The target was a response regulator receiver domain-containing protein from Thalassobaculum.

Target sequence: MTKICLVEDDPDLRENLAVVLGRADYDVRTASNGVHAIPMLLDWRPDMVVCDMLMPDGEGFEVLRSVQSTLPDTSFVMMSGAIGEVADVLEAARLLGADAILRKPFTPDELLETLARLRNQARTAVNVSAT

Starting nanobody sequence: QVKLEESGGGSVQAGGSLRLSCAASGHIENVLFMGWFRQVPGKEREGVARIDTDDGDTWYADSVRDRFTISQDNAKNTVYLQMNSLKLEDTAIYYCTLFRQPRGMPNVYLRVWGQGTQVTVSS

The two are predicted to dock like this:
Amino acid sequence: MTKICLVEDDPDLRENLAVVLGRADYDVRTASNGVHAIPMLLDWRPDMVVCDMLMPDGEGFEVLRSVQSTLPDTSFVMMSGAIGEVADVLEAARLLGADAILRKPFTPDELLETLARLRNQARTAVNVSAT
Amino acid sequence: QVKLEESGGGSVQAGGSLRLSCAASGHIENVLFMGWFRQVPGKEREGVARIDTDDGDTWYADSVRDRFTISQDNAKNTVYLQMNSLKLEDTAIYYCTLFRQPRGMPNVYLRVWGQGTQVTVSS
Repeated sequence: MTKICLVEDDPDLRENLAVVLGRADYDVRTASNGVHAIPMLLDWRPDMVVCDMLMPDGEGFEVLRSVQSTLPDTSFVMMSGAIGEVADVLEAARLLGADAILRKPFTPDELLETLARLRNQARTAVNVSAT
Repeated sequence: QVKLEESGGGSVQAGGSLRLSCAASGHIENVLFMGWFRQVPGKEREGVARIDTDDGDTWYADSVRDRFTISQDNAKNTVYLQMNSLKLEDTAIYYCTLFRQPRGMPNVYLRVWGQGTQVTVSS
């Protein structure tokens, strides 16, 4: 069962997304902020992280940096907000290697198809350790 | 399905040059940018260079600025990385990557990775 850490500070959105992911047979654990997410990532070592980048004080970027430095086989999905913020999130994807962006509002089908494509890419992943 | 095929890696002495190529094939519509990351074993991946497909705007990591040049062909499905004045610290696996918006998924941007090519710089 593919393990997903969902990091989202909006409690209604967090619950709704957790239900969507659970119904799609993902093993889901949630965190409401980066302070709680980072220890869970280090201990639980999920296959994927879905993280809201709109959390205050750059917490989403700290989660991304933690994944990049400690979880090389974990796929990172950014959730972003309004159109103006997409450019900033794309720059982060260019610099930090995030694997997907979901621009809010997105549909459950867009979320699930994104995760399915990333899971298939992970089977031929470029995060292979070199000698 | 989109596939990336890298070429041009190898071994070179410090101060030398290499040119990497990356060809994208398959369903390659709506590509936002193509670029290169590199990874030293045991370290995190880092961005090296990118080129935006619509206007050709480029970006470079500070560690490679003025030594590396990214470019693309007229069809915008192949990118090149010219690497000059290579240093020992440039030794890494170089990964071609692109970022695109899949058809039918207007709120999704998705990355594709190549399999990587080894660049080894020796003294």

All structures here were modeled, and the binding outcomes were predicted from them rather than measured.

The first variant carried N107->E in the binder's CDR3 loop, and its predicted binding was far weaker than that of its parent, the starting design. The asparagine had hydrogen bonded to target R103, E110 and the backbone of P105, while resting against F106. Glutamate kept the main-chain bonds and formed a salt bridge with target R103, but lost the side-chain bonds to E110 and P105. It also put a negative charge beside the acidic target E110, so the salt bridge probably could not repay the cost.

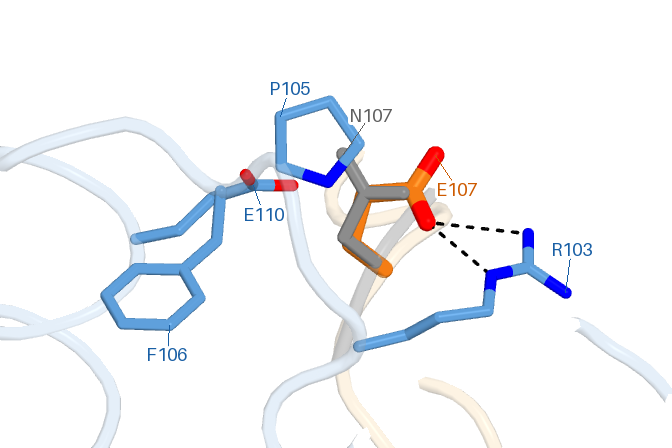
Binder N107->E is shown with target R103, P105, F106 and E110, with the old side chain gray, the new one orange and target residues blue. Throughout, dashed lines are the polar contacts of just the one model drawn; the discussion ignores those that don't recur across predictions.

With N107->Y + R111->I, both in CDR3, computed binding went down sharply. In the parent, binder R111 had hydrogen bonded to the backbone of target A93 and A98, which an isoleucine side chain cannot do, while tyrosine brought a large ring into the polar site of binder N107. The variant could not be placed reliably on the target, and neither mutation could be blamed separately.

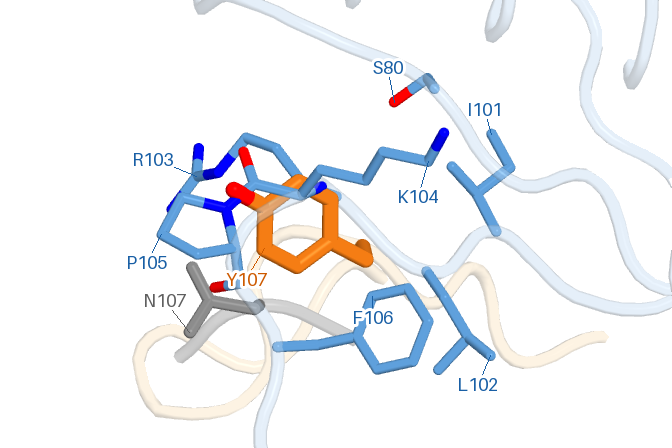
Binder N107->Y is overlaid on the parent's pose near target L102, R103, P105 and F106.

The single mutation R111->S was predicted to be very harmful. The arginine had lain along target G97 and D99, with its hydrogen bond donors reaching the neighboring backbone. No dependable pose emerged for the variant, but serine was probably too short to reach the same partners, even though it is polar.

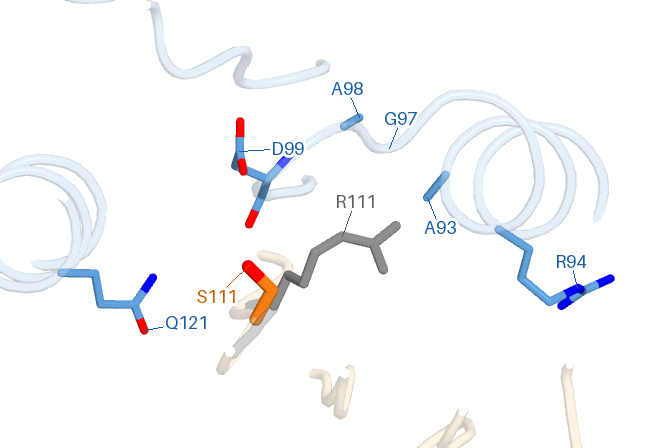
Binder R111->S is overlaid on the parent's pose beside target A93, G97, A98 and D99.

F99->N, also in CDR3, was predicted to weaken binding. Phenylalanine had covered a hydrophobic patch made of target L90, A93, A100 and I101, whereas asparagine only grazed A93. Contacts appeared elsewhere, between binder F33 and target A93, binder Q39 and target Q68, and binder E44 and target R65. These apparently did not make up for setting a polar amide against a nonpolar surface.

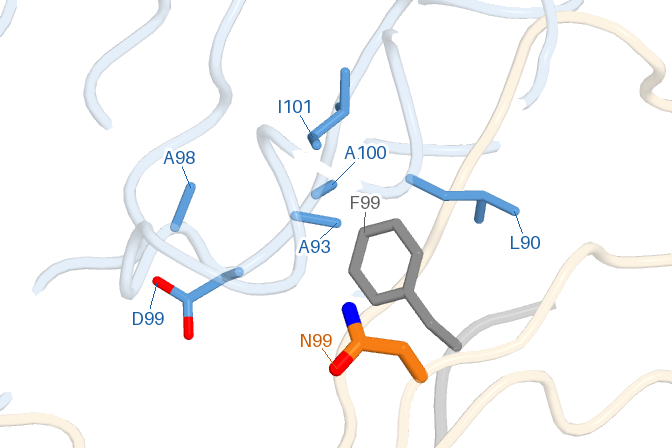
Binder F99->N is shown with target L90, A93, A100 and I101.

The neighboring CDR3 mutations N107->F + V108->F were computed to be highly unfavorable. Binder V108 had sat against target L102, E110 and T114, next to the hydrogen bonds of binder N107. The model gave no trustworthy complex for this variant. Lost polar bonds and added bulk were both plausible causes, and the pair could not distinguish them.

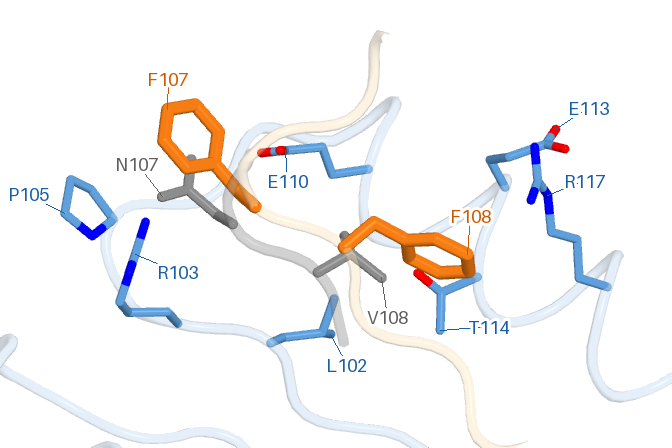
Binder N107->F + V108->F is overlaid on the parent's pose near target L102, R103, E110 and T114.

With V108->Y alone, predicted binding was much weaker. Again the binder found no reliable position, although this time its N107 was intact. That suggested a constraint at position 108 itself: the space beside target L102, E110 and T114 may have suited a compact valine but not an aromatic ring.

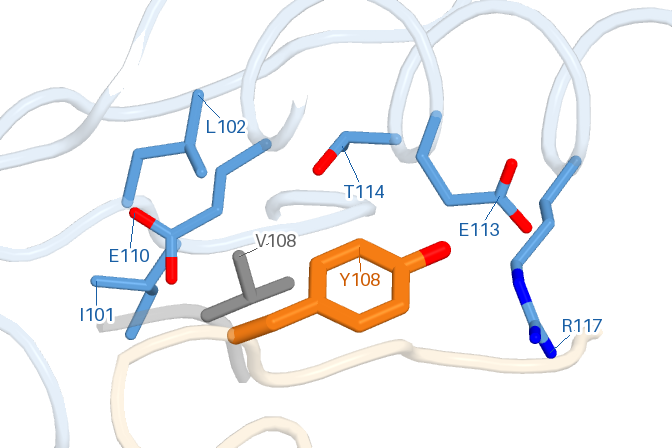
Binder V108->Y is shown with target L102, E110, E113 and T114.

F99->L was predicted to strengthen binding, and this variant became the parent. Leucine touched only target A93, less of the patch than phenylalanine had covered, and the salt bridge from binder R50 to target E91 disappeared. Binder F33, Q39 and E44 gained the same contacts as with F99->N, so those alone could not explain the improvement. One reading was that a smaller side chain let the binder settle differently, and that leucine allowed this while keeping the site nonpolar.

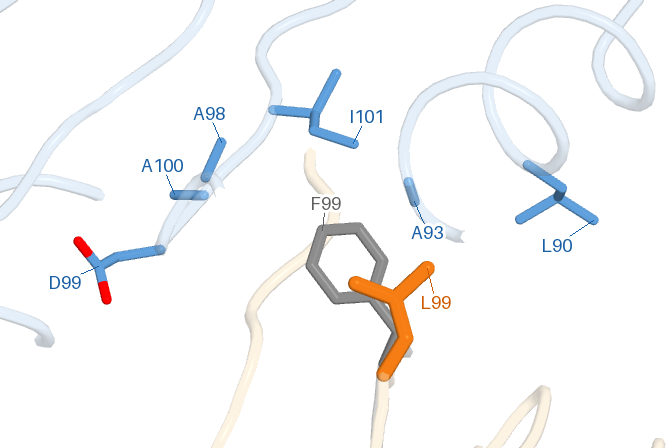
Binder F99->L is shown among target L90, A93, A100 and I101.

At the next CDR3 position, R100->K left computed binding about the same and was not carried forward. The arginine had sat near target R117, an apparently awkward meeting of positive charges. Lysine made no consistent contact with the target, while binder L110 picked up target L118. Any relief from repulsion seemed too small to matter.

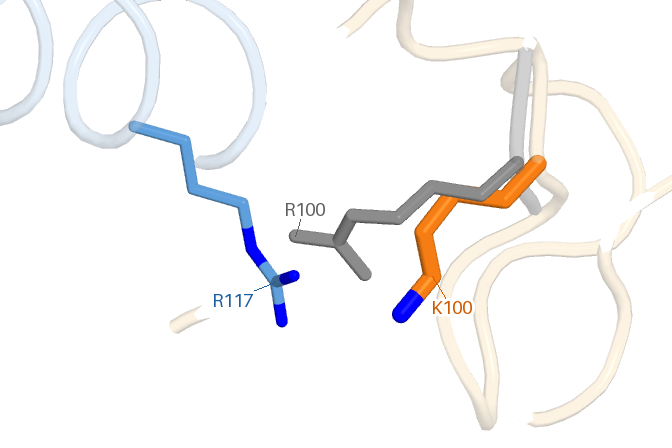
Binder R100->K is shown beside target R117.

R111->S was then made in the parent carrying L99, and computed binding went down steeply. Here the arginine had hydrogen bonded to the backbone of target A93, L96 and A98, and its own main chain had paired with that of target D99. Serine again yielded no credible pose. The same result in both backgrounds pointed to this arginine as an anchor.

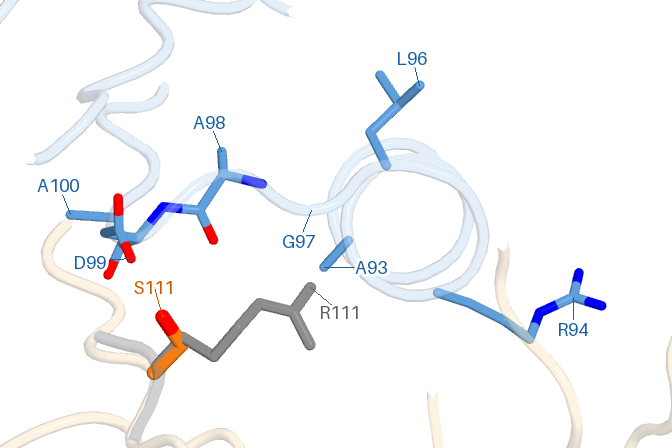
Binder R111->S is overlaid on the parent's pose with target A93, L96, A98 and D99.

The combination L99->W + R100->Y was predicted to be harmful. Tryptophan reached beyond target A93 to D99, A100 and I101, while tyrosine only brushed target R117. Meanwhile, binder F37 in the framework lost target L95 and G97, and binder Q39 lost its hydrogen bond to target Q68. Added bulk in CDR3 may have bought local contact by displacing the framework, though neither mutation was tested alone.

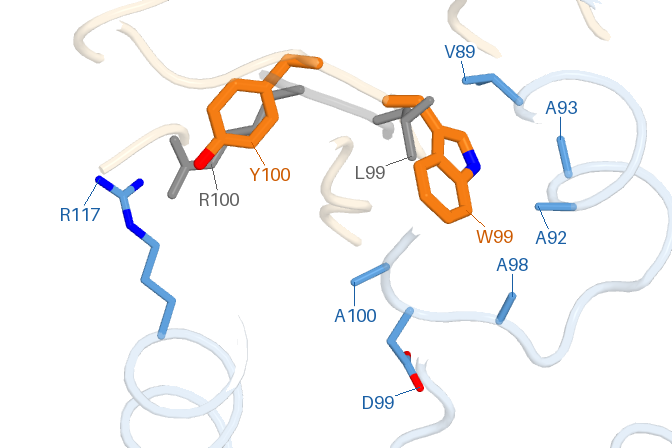
Binder L99->W + R100->Y is shown with target A93, D99, A100 and R117.

V108->Y, repeated in the current parent, was computed to be strongly unfavorable. The valine had by now been touching only target E110, yet replacing it again left the complex without a well-defined arrangement. A residue with little contact can still have little room to grow, which seemed to be the case here.

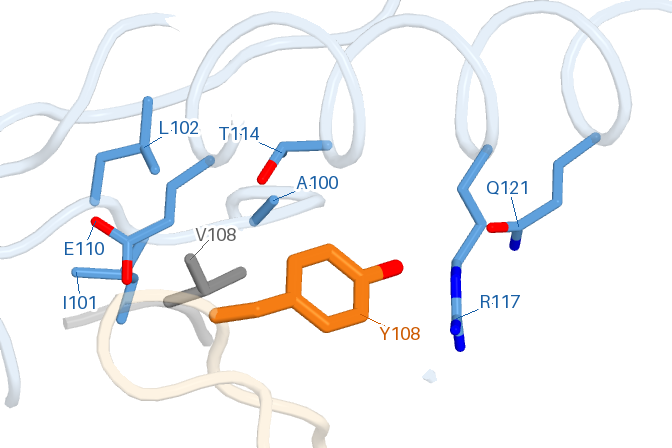
Binder V108->Y is shown near target L102, E110, T114 and R117.

At the same position, V108->R was predicted to weaken binding greatly. Arginine traded the contact with target E110 for packing against L102, a salt bridge with E113 and a hydrogen bond to T114. However, it also approached the positive target R117, and binder F33, P102 and N107 lost their contacts with target A93, R117 and F106, respectively. As with tyrosine, size was a likely problem, perhaps compounded here by charge repulsion.

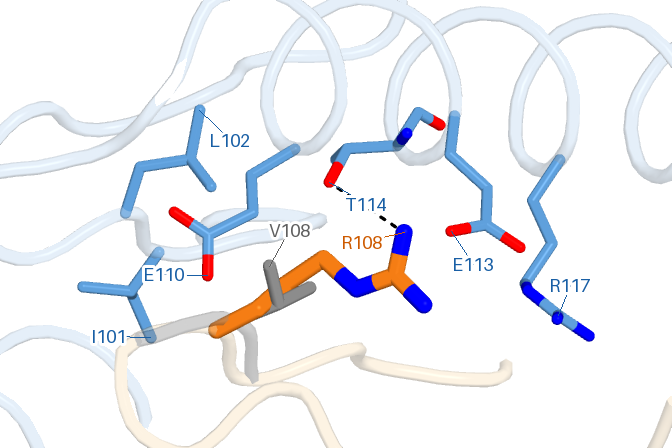
Binder V108->R is shown with target L102, E113, T114 and R117.

For L32->H + P102->R, in CDR1 and CDR3 respectively, predicted binding was far weaker. Histidine gave up the leucine's faint contact with target L90. Proline had rested on target R117, whereas arginine formed a salt bridge with target E113 while bringing its positive charge near R117. Binder F33 and L99 both came away from target A93, and binder Q39 lost its bond to target Q68. The disturbance was thus widespread and could not be assigned to either mutation.

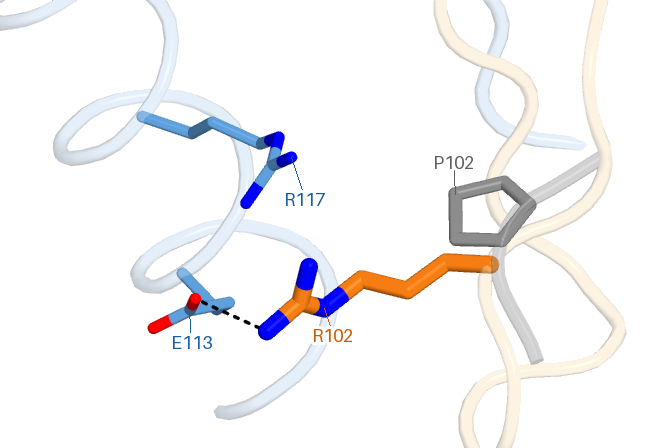
Binder P102->R is shown with target E113 and R117.

L110->P in CDR3 was predicted to be severely harmful. Leucine had leaned on target R117, and the proline variant could not be modeled in a convincing complex. The position lay between binder Y109 and R111, whose main chains paired with target I101 and D99. Proline restricts backbone angles and lacks an amide hydrogen, so it may have distorted this whole stretch.

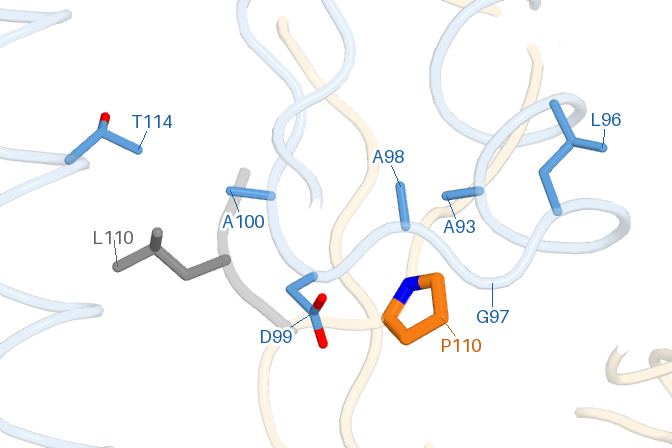
Binder L110->P is overlaid on the parent's pose near target A98, D99, A100 and T114.

With N107->L, computed binding went down. Leucine preserved the main-chain pairing with target R103 and lay against R103, P105 and F106, but it lost the asparagine's other hydrogen bonds and all contact with target E110. Nonpolar packing appeared to be an incomplete substitute for a small, neutral amide that could both donate and accept hydrogen bonds.

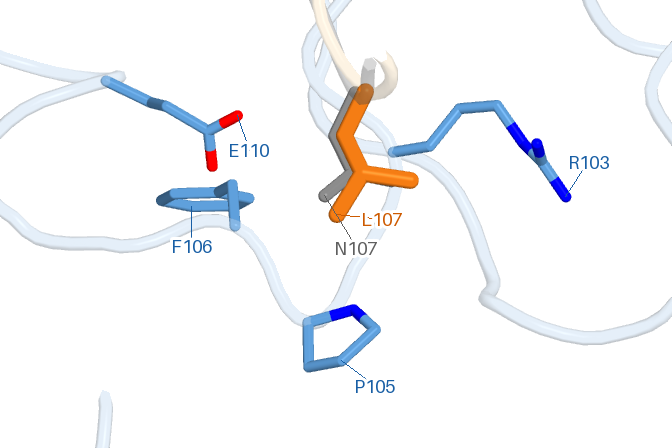
Binder N107->L is shown with target R103, P105, F106 and E110.

R100->W was computed to be favorable and joined L99 in a new parent. Where arginine had merely placed a like charge near target R117, tryptophan packed against that residue. A broad, electron-rich indole is a good partner for arginine's flat, positive end. Since lysine had moved the charge away without benefit, the gain probably came from the added contact.

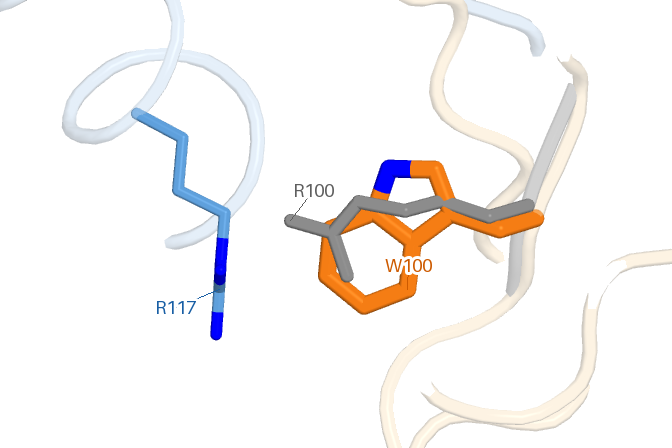
Binder R100->W is shown next to target R117.

R50->H + Y109->F, in CDR2 and CDR3 respectively, made predicted binding stronger, and both mutations were kept. Histidine still lay against target R94 but, being mostly neutral, probably eased the repulsion that arginine had faced. Binder F33 also gained contact with target R94. Phenylalanine retained the tyrosine's packing on target V89 and I101 and its main-chain bond to I101, and added target V86, consistent with a nonpolar patch that had little use for a hydroxyl. Either mutation, or both, could have supplied the benefit.

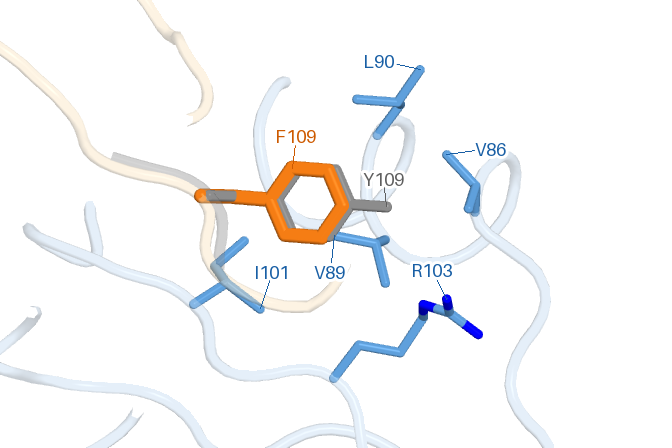
Binder Y109->F is shown with target V86, V89, L90 and I101.

The best design overall therefore carried R50->H + F99->L + R100->W + Y109->F. Its predicted binding was far stronger than that of the starting design, and its interface was modeled with confidence.

Final nanobody sequence: QVKLEESGGGSVQAGGSLRLSCAASGHIENVLFMGWFRQVPGKEREGVAHIDTDDGDTWYADSVRDRFTISQDNAKNTVYLQMNSLKLEDTAIYYCTLLWQPRGMPNVFLRVWGQGTQVTVSS

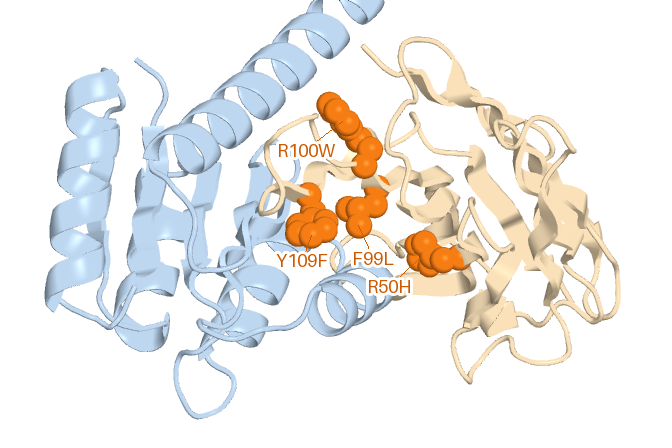
The whole final complex is shown with the target pale blue, the binder pale orange and the side chains that differ from the start as orange spheres.

Taken together, the predictions favored a binder whose CDR3 residues 107 to 111 paired, backbone to backbone, with target R103, I101 and D99. Within that stretch they favored asparagine at 107 for its hydrogen bonds, compact valine at 108, an aromatic ring at 109 on the hydrophobic patch, leucine over proline at 110, and arginine at 111 to reach the target backbone around A93 to A98. Nearby, they preferred a medium-sized nonpolar residue at binder 99 and tryptophan at binder 100 against target R117. Histidine at binder 50 and phenylalanine at binder 109 were supported only as a pair. Binder F33, F37, Q39, E44 and W59 extended the modeled interface but were never varied.

The predictions argued against enlarging binder 108, shortening binder 111, putting a polar amide at binder 99 or giving up the one at binder 107. They also disfavored new charges beside like charges on the target, at E110 or R117, even when the same side chain gained a salt bridge.